# Designing a minibinder against ankyrin repeat protein bda1

The binder covers a mostly helical surface of the ankyrin repeat-containing protein bda1, from rosids, where aromatic and aliphatic side chains lie beside lysines and other polar residues.

Target sequence: MEMLRLKPSFVRKLNPNGLSPIHVALLNRKTQVVRWLLKVDGDLVRVKGREGMTPLHDAAATKDHLDLLDDFLKVCPDSIEDVTIRNETALHVAVKCRKLEAFKRLVKWLQQNKSKNTMLWKRKILNWKNEGGNTVLHVAVSTNQPDASSILFSIIY

Starting binder: SSNLSKEGQEKLAKVEKLIEESDFEEKFVEILLKIADIVEINSDLSEEEQEELYDEAFEVILKRMN

The predicted pose of the binder on its target:
């Protein structure tokens, strides 16, 4: 069976609001369109839209796309490294937006992923400092999120 | 196709017509969103048949682009 590929200009073009096709599909909650775009090109999880937000960041910011978080990381694990224009990882975004379930999914993935990069990602991501110089743990503690803080303490120590 | 219910076949025909009549390069995302609306709005289809309908609709897109 031959895999047919769409031209990059179709699937990566930003609209006037700074959104690519996958960002627009996410915004409109069209989950099956998102999944189809990932079948076309899994690297679409790394496309930066408005404010440097990737699809992984957008999914981390809301409760509406929890299942898509797993799909994104399955097809494009490298997206865990992506940061916004404010140097925010998807973990920072999940904590900042107070999305505990998204946060738990991301942490579970970091702990259970058997990629050869897993140990480097865990250490790099958990130590990453956003624009304000804050790690994810700093954000969770400073914003009084005890569940996220407890989870992060158990991983780090 | 032969695995779709009558409703599924009618929706697929609407998708095929939409894709045929559209300026696909200029309205790619709009076409995708309209396909989703055709499949999901006022649908008695099970989630499984909706997935099958999506797969068939997207194959029509892939054929058009080659």
């Amino acid at each position: 069976m031959e895999m047919l590929r769409l031209k990059p200009s179709f699937v990566r073009k930003l609209n006037p609001n700074g959104l690519s096709p996958i960002h627009v599909a996410l915004l409109n909650r069209k989950t099956q369109v998102v999944r189809w775009l990932l079948k076309v090109d899994g690297d679409l999880v790394r496309v930066k839209g408005r404010e440097g937000m990737t699809p992984l960041h957008d999914a981390a910011a809301t409760k509406d796309h929890l299942d898509l978080l797993d799909d994104f990381l399955k097809v494009c694990p490298d997206s865990i490294e992506d940061v916004t224009i404010r140097n925010e990882t998807a973990l920072h975004v999940a904590v900042k937006c107070r999305k505990l379930e998204a946060f738990k999914r991301l942490v579970k993935w970091l702990q259970q992923n058997k990629s050869k990069n897993t140990m480097l990602w865990k250490r790099k991501i958990l130590n990453w400092k956003n624009e304000g110089g804050n790690t994810v743990l700093h954000v969770a503690v400073s914003t009084n999120q005890p569940d996220a803080s407890s989870i992060l303490f158990s991983i780090i120590y | 196709s032969s695995n779709l219910s009558k409703e599924g076949q009618e929706k697929l025909a609407k998708v095929e017509k939409l894709i045929e009549e559209s300026d696909f390069e200029e309205k790619f995302v709009e076409i995708l969103l309209k396909i989703a609306d055709i499949v999901e709005i006022n649908s008695d289809l099970s989630e499984e048949e909706q997935e099958e309908l999506y797969d068939e609709a997207f194959e029509v897109i892939l054929k058009r682009m080659n």

The 66-residue binder meets this surface mainly through helices 2 and 3. All structures and outcomes here are computed, so experiments might show something different. Each round makes substitutions in the incumbent, the best design so far.

## Round 1

Problem: In helix 3, E51 grazes target Q32 and E52 has no steady contact. What do E51L and E52L do?

Solution: The modelled interaction gets stronger, and both are carried forward. L51 rests against target Q32, while binder L32 gains target L37 and binder L33 loses target K30. Closer packing may explain the gain, though neither leucine is tested alone.

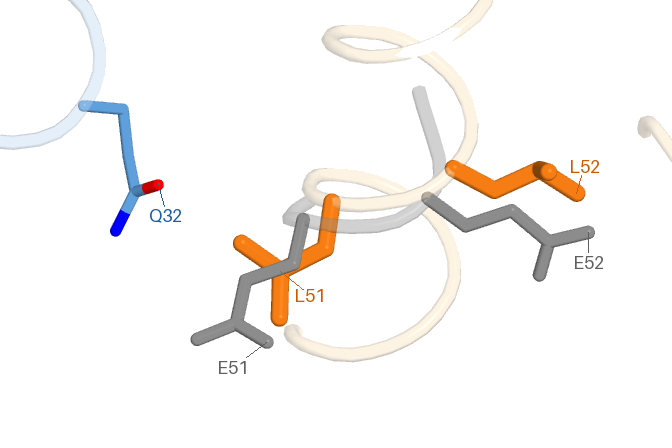
E51L and E52L near target Q32, with old side chains gray, new ones orange and target residues blue. Dashes in these pictures mark polar contacts in a single prediction; only those that persist from model to model count as bonds in the text.

## Round 2

Problem: Loop residue E25 touches target F10, and I61 in helix 3 touches target W36. How do E25R and I61M fare?

Solution: They come out behind in the prediction. Neither new side chain holds a contact, and the binder shifts, separating its F28 from target W36 and L37. The lost nonpolar packing probably matters.

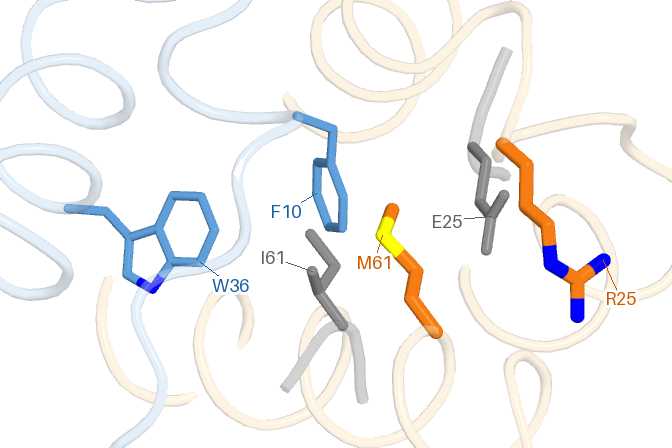
E25R and I61M with target F10 and W36.

## Round 3

Problem: A36 in helix 2 lies against target K30, and Y54 in helix 3 against target Q32. What follows from A36Q and Y54D?

Solution: The pair is expected to hurt badly, and the binder cannot be placed reliably. Trading an aromatic ring for a short, charged group may be costly, but the two effects cannot be separated here.

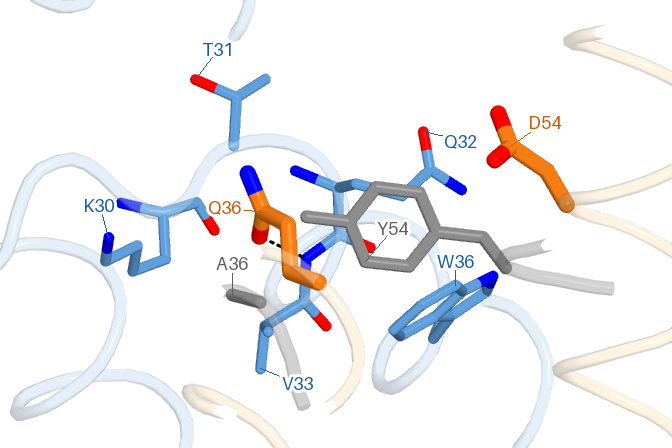
A36Q and Y54D with target K30, Q32, V33 and W36.

## Round 4

Problem: E25 touches target F10, D37 in helix 2 forms a salt bridge with target K30, and L51 meets target Q32. What about E25S, D37S and L51Y?

Solution: The variant falls far behind in the prediction, with no dependable pose. Serine may be too short to replace either acidic residue's contact.

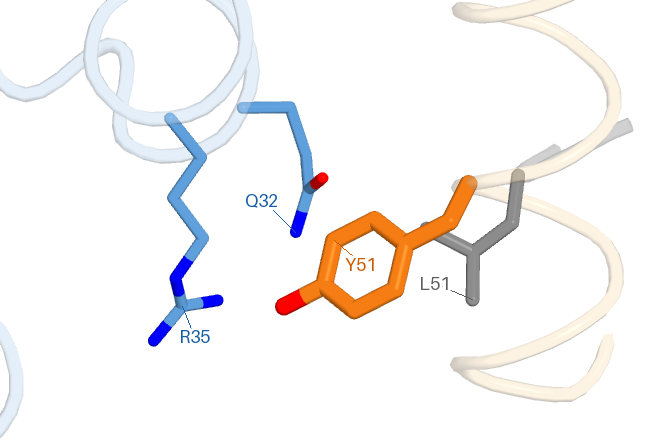
L51Y overlaid on the incumbent's pose, near target Q32 and R35.

## Round 5

Problem: In helix 3, Y54 contacts target Q32, and M65 contacts target L6 and W36. Do Y54H and M65Y help or hurt?

Solution: The modelled interaction gets weaker. H54 keeps target Q32, while Y65 makes a backbone hydrogen bond with target L6 but leaves W36. Binder L32 also loses target L37. Lost packing may outweigh the gains, which include a salt bridge from D55 to target K39.

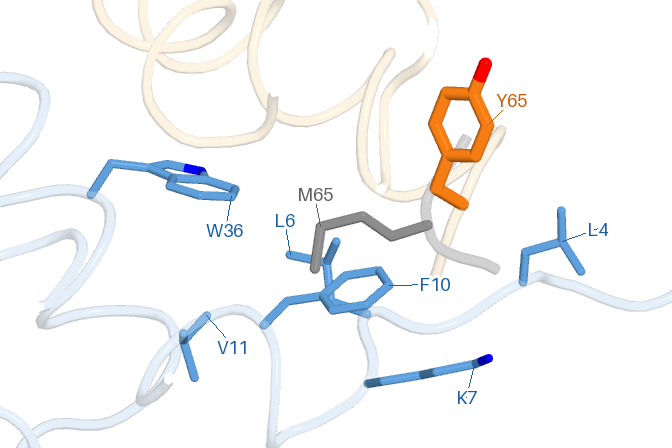
M65Y with target L6, F10 and W36.

## Round 6

Problem: D37 pairs with target K30, and L51 touches target Q32. Where do D37V and L51P leave the design?

Solution: Far behind in the prediction. The binder moves, V37 holds no contact and P51 only brushes target Q32. Valine cannot form the salt bridge, and proline probably distorts helix 3.

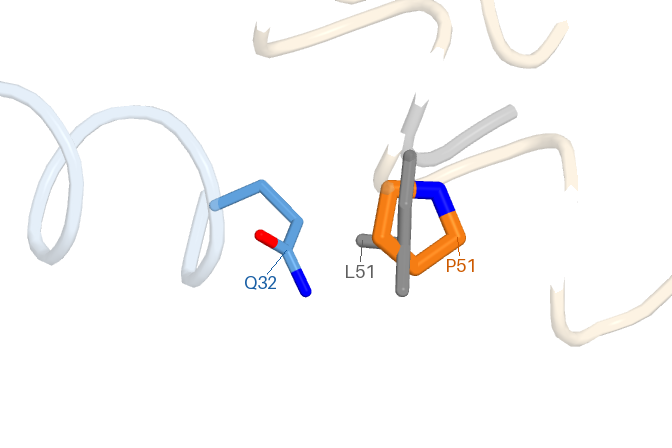
L51P beside target Q32.

## Round 7

Problem: F28 in helix 2 nestles among target F10, V11, P21, W36 and L37, while terminal N66 has no steady partner. What do F28V and N66D do?

Solution: The modelled interaction gets much weaker, and the pose becomes uncertain. Valine probably cannot fill the space the ring occupies.

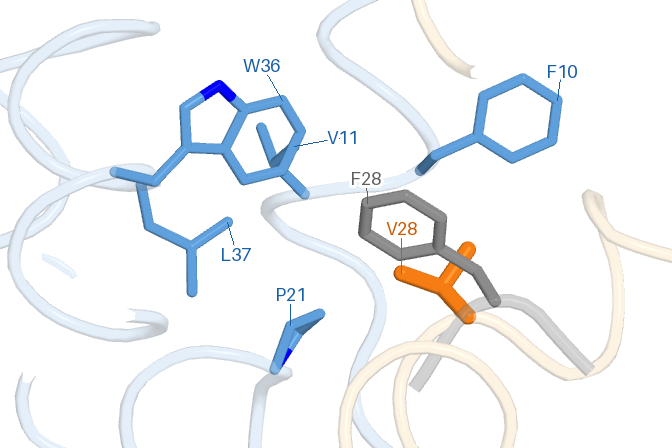
F28V overlaid on the incumbent's pose, among target F10, V11, P21, W36 and L37.

## Round 8

Problem: D37W replaces the partner of target K30, and N66Y changes the binder's free end. How does this pair fare?

Solution: It is expected to hurt greatly, and no trustworthy placement emerges. Bulky tryptophan may be a poor replacement for a small polar partner to lysine.

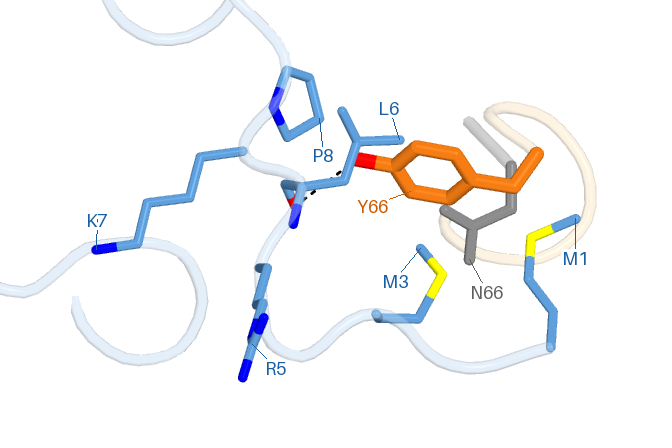
N66Y near target M1, L6 and P8.

## Round 9

Problem: F28 sits in the nonpolar cluster around target F10 and L37, and L33 in helix 2 touches target N28. What follows from F28W and L33E?

Solution: The design comes out far behind in the prediction, without a settled pose. Tryptophan may crowd the cluster, and glutamate may bring charge into a partly buried spot.

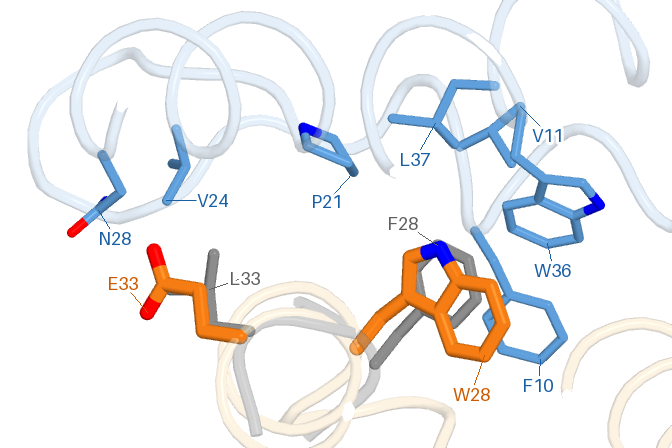
F28W and L33E overlaid on the incumbent's pose, with target F10, N28 and L37.

## Round 10

Problem: L32 in helix 2 contacts target V33, W36 and L37, and F58 in helix 3 contacts target V33 and W36. What about L32F and F58Y?

Solution: The modelled interaction weakens sharply. F32 adds target P21, and Y58 now meets target P8, F10, W36 and V40, but binder F28 loses target W36 and L37. The extra bulk seems to push the binder into a poorer fit.

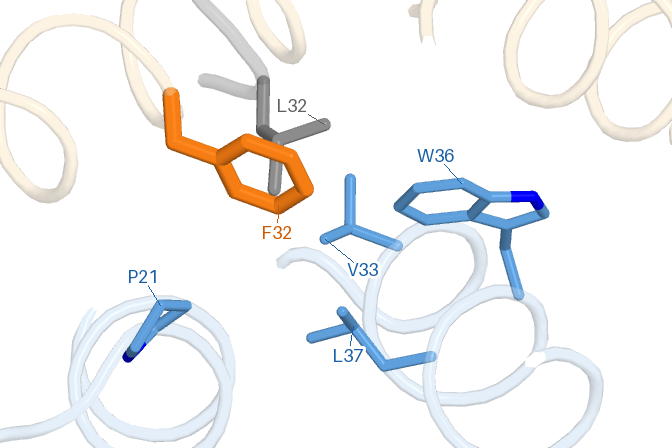
L32F with target P21, V33, W36 and L37.

## Round 11

Problem: D37 pairs with target K30, and L62 in helix 3 leans on target W36. What do D37N and L62Q do?

Solution: The prediction is essentially unchanged, so the incumbent stays. N37 hydrogen-bonds to target K30, and Q62 skims target W36 and V40. A neutral polar partner for the lysine appears sufficient.

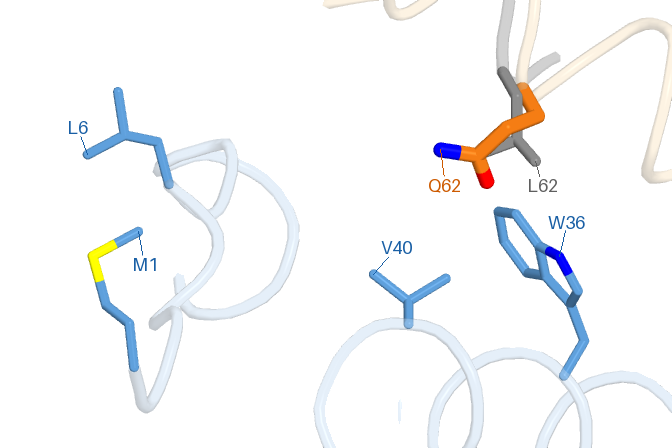
L62Q with target L6, W36 and V40.

## Round 12

Problem: L33 touches target N28, A36 touches target K30, and F58 touches target V33 and W36. How do L33I, A36Q and F58L fare?

Solution: They come out far ahead in the prediction, and all three join the incumbent. In a shifted pose, Q36 contacts target K30, Q32, V33 and W36, hydrogen-bonding to the backbone of Q32 and V33. I33 meets target K30, and L58 meets target W36 and K39. Binder I35 and Y54 gain target W36, Y54 with a backbone hydrogen bond, while binder F28 and L32 lose it. The new hydrogen bonds plausibly anchor this arrangement, but no substitution can be credited alone.

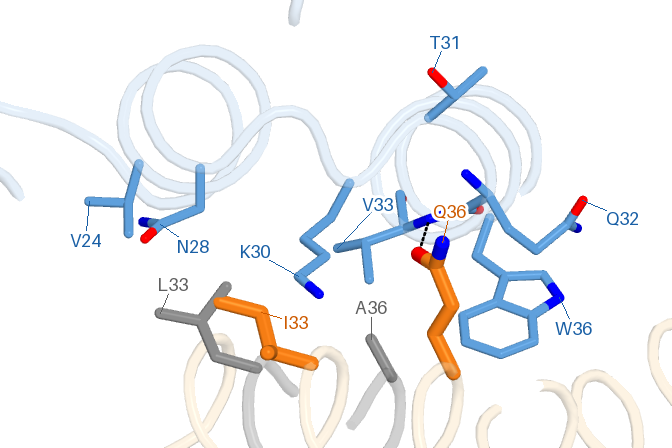
A36Q and L33I with target N28, K30, Q32, V33 and W36.

## Round 13

Problem: F28 contacts target F10, V11, P21 and L37, while binder I33 and D37 engage target K30. What follows from F28H, I33M and D37P?

Solution: Together they are expected to hurt severely, and the placement is unreliable. Histidine may be too polar for the cluster, while proline removes the salt bridge and could bend helix 2.

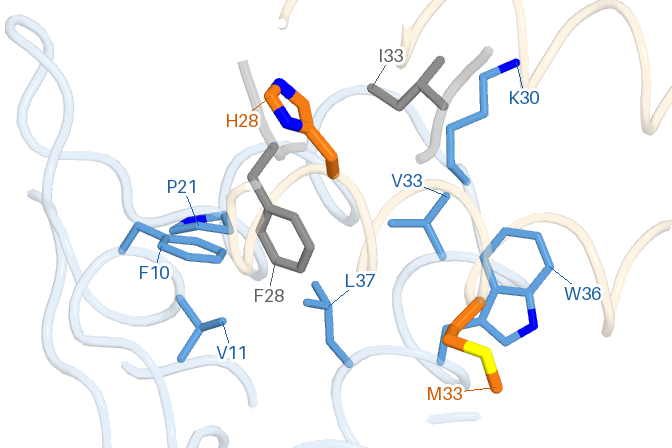
I33M and F28H overlaid on the incumbent's pose, with target F10, K30 and L37.

## Round 14

Problem: L32 touches target V33 and L37. Y54 touches target Q32 and W36, with a backbone hydrogen bond to the latter. Do L32F and Y54F help or hurt?

Solution: The modelled interaction gets far weaker, leaving no convincing pose. Position 32 may again be overfilled, and removing the tyrosine hydroxyl may cost the hydrogen bond.

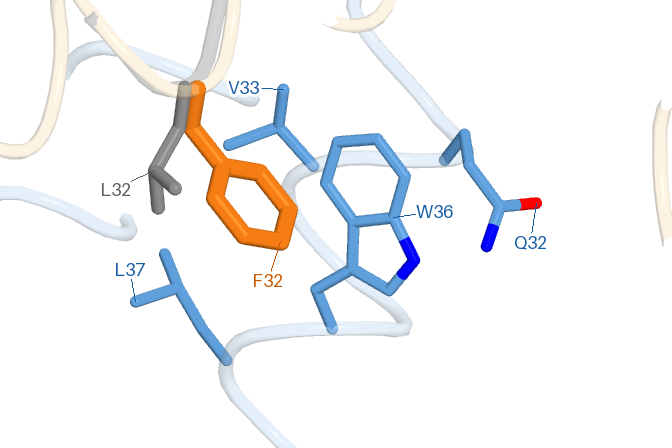
L32F overlaid on the incumbent's pose, with target V33, W36 and L37.

## Round 15

Problem: I35 in helix 2 rests on target W36, and L58 on target W36 and K39. What about I35P and L58V?

Solution: The prediction puts them far behind and cannot settle the binder's position. Proline likely disrupts helix 2, and the shorter valine may loosen the packing.

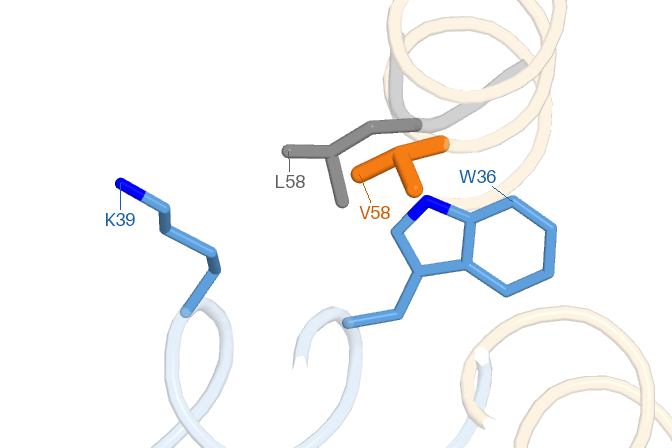
L58V overlaid on the incumbent's pose, beside target W36 and K39.

## Round 16

Problem: I33 contacts target K30, and L62 lightly touches target L4 and V40. What do I33M and L62G do?

Solution: The modelled interaction becomes much weaker. M33 reaches target V24, N28 and K30, but G62 holds no contact, and binder F28 loses target V11 and P21. Glycine may destabilize helix 3, or methionine may disturb nearby packing.

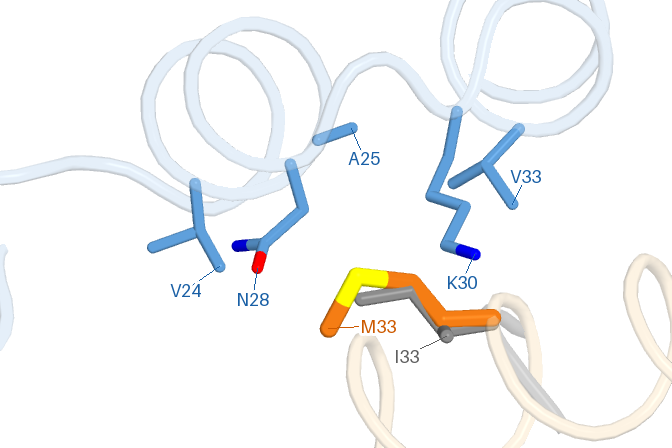
I33M with target V24, N28 and K30.

## Round 17

Problem: I35 lies against target W36, and L51 now has no steady contact. How do I35A and L51Q fare?

Solution: They come out ahead in the prediction, and both are kept. A35 still touches target W36 and Q51 remains free, so the contacts do not explain the gain. Alanine may favor the helix, and glutamine may suit an exposed site.

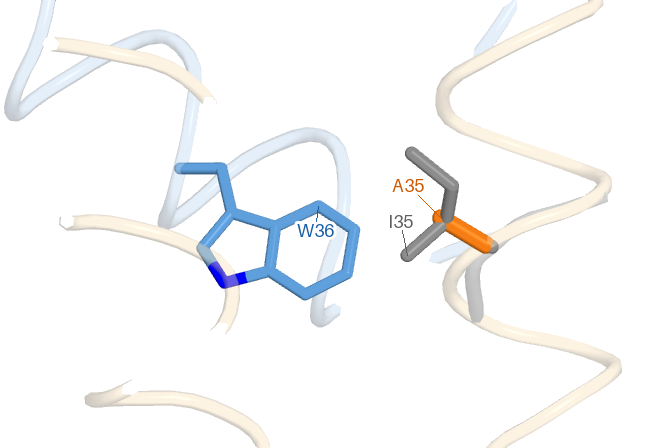
I35A beside target W36.

## What this target wants

The best design is the round 17 variant, far ahead of the start in the prediction. It carries L33I, I35A, A36Q, E51Q, E52L and F58L.

Final binder: SSNLSKEGQEKLAKVEKLIEESDFEEKFVEILIKAQDIVEINSDLSEEEQQLLYDEALEVILKRMN

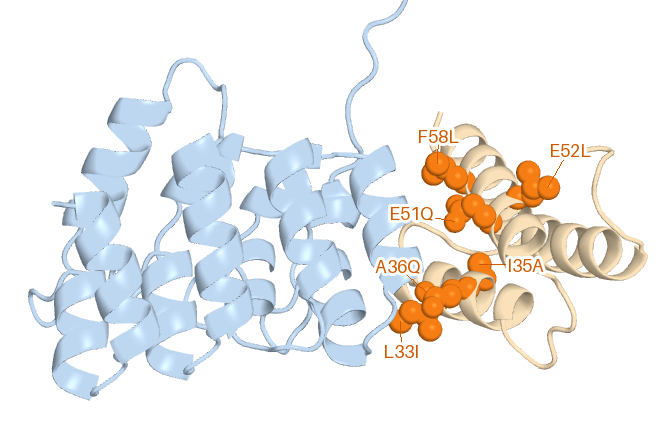
The final complex, with the target pale blue, the binder pale orange and side chains changed from the start as orange spheres.

The predictions favor a closely fitted nonpolar core: binder F28 against target F10, V11, P21 and L37, and binder L32 against target V33, W36 and L37. Binder A35, Y54, A57, L58 and I61 also surround target W36, while binder F24, E25 and M65 cover target F10.

Beside this core, they favor hydrogen-bonding side chains on the binder: glutamine at 36 reaching the target backbone, tyrosine at 54, and aspartate or asparagine at 37 facing target K30.

They disfavor replacing binder F28 or Y54, enlarging L32, losing the polar contact at 37, and putting proline or glycine in the helices. Because every round combines substitutions, these preferences for individual positions remain inferences.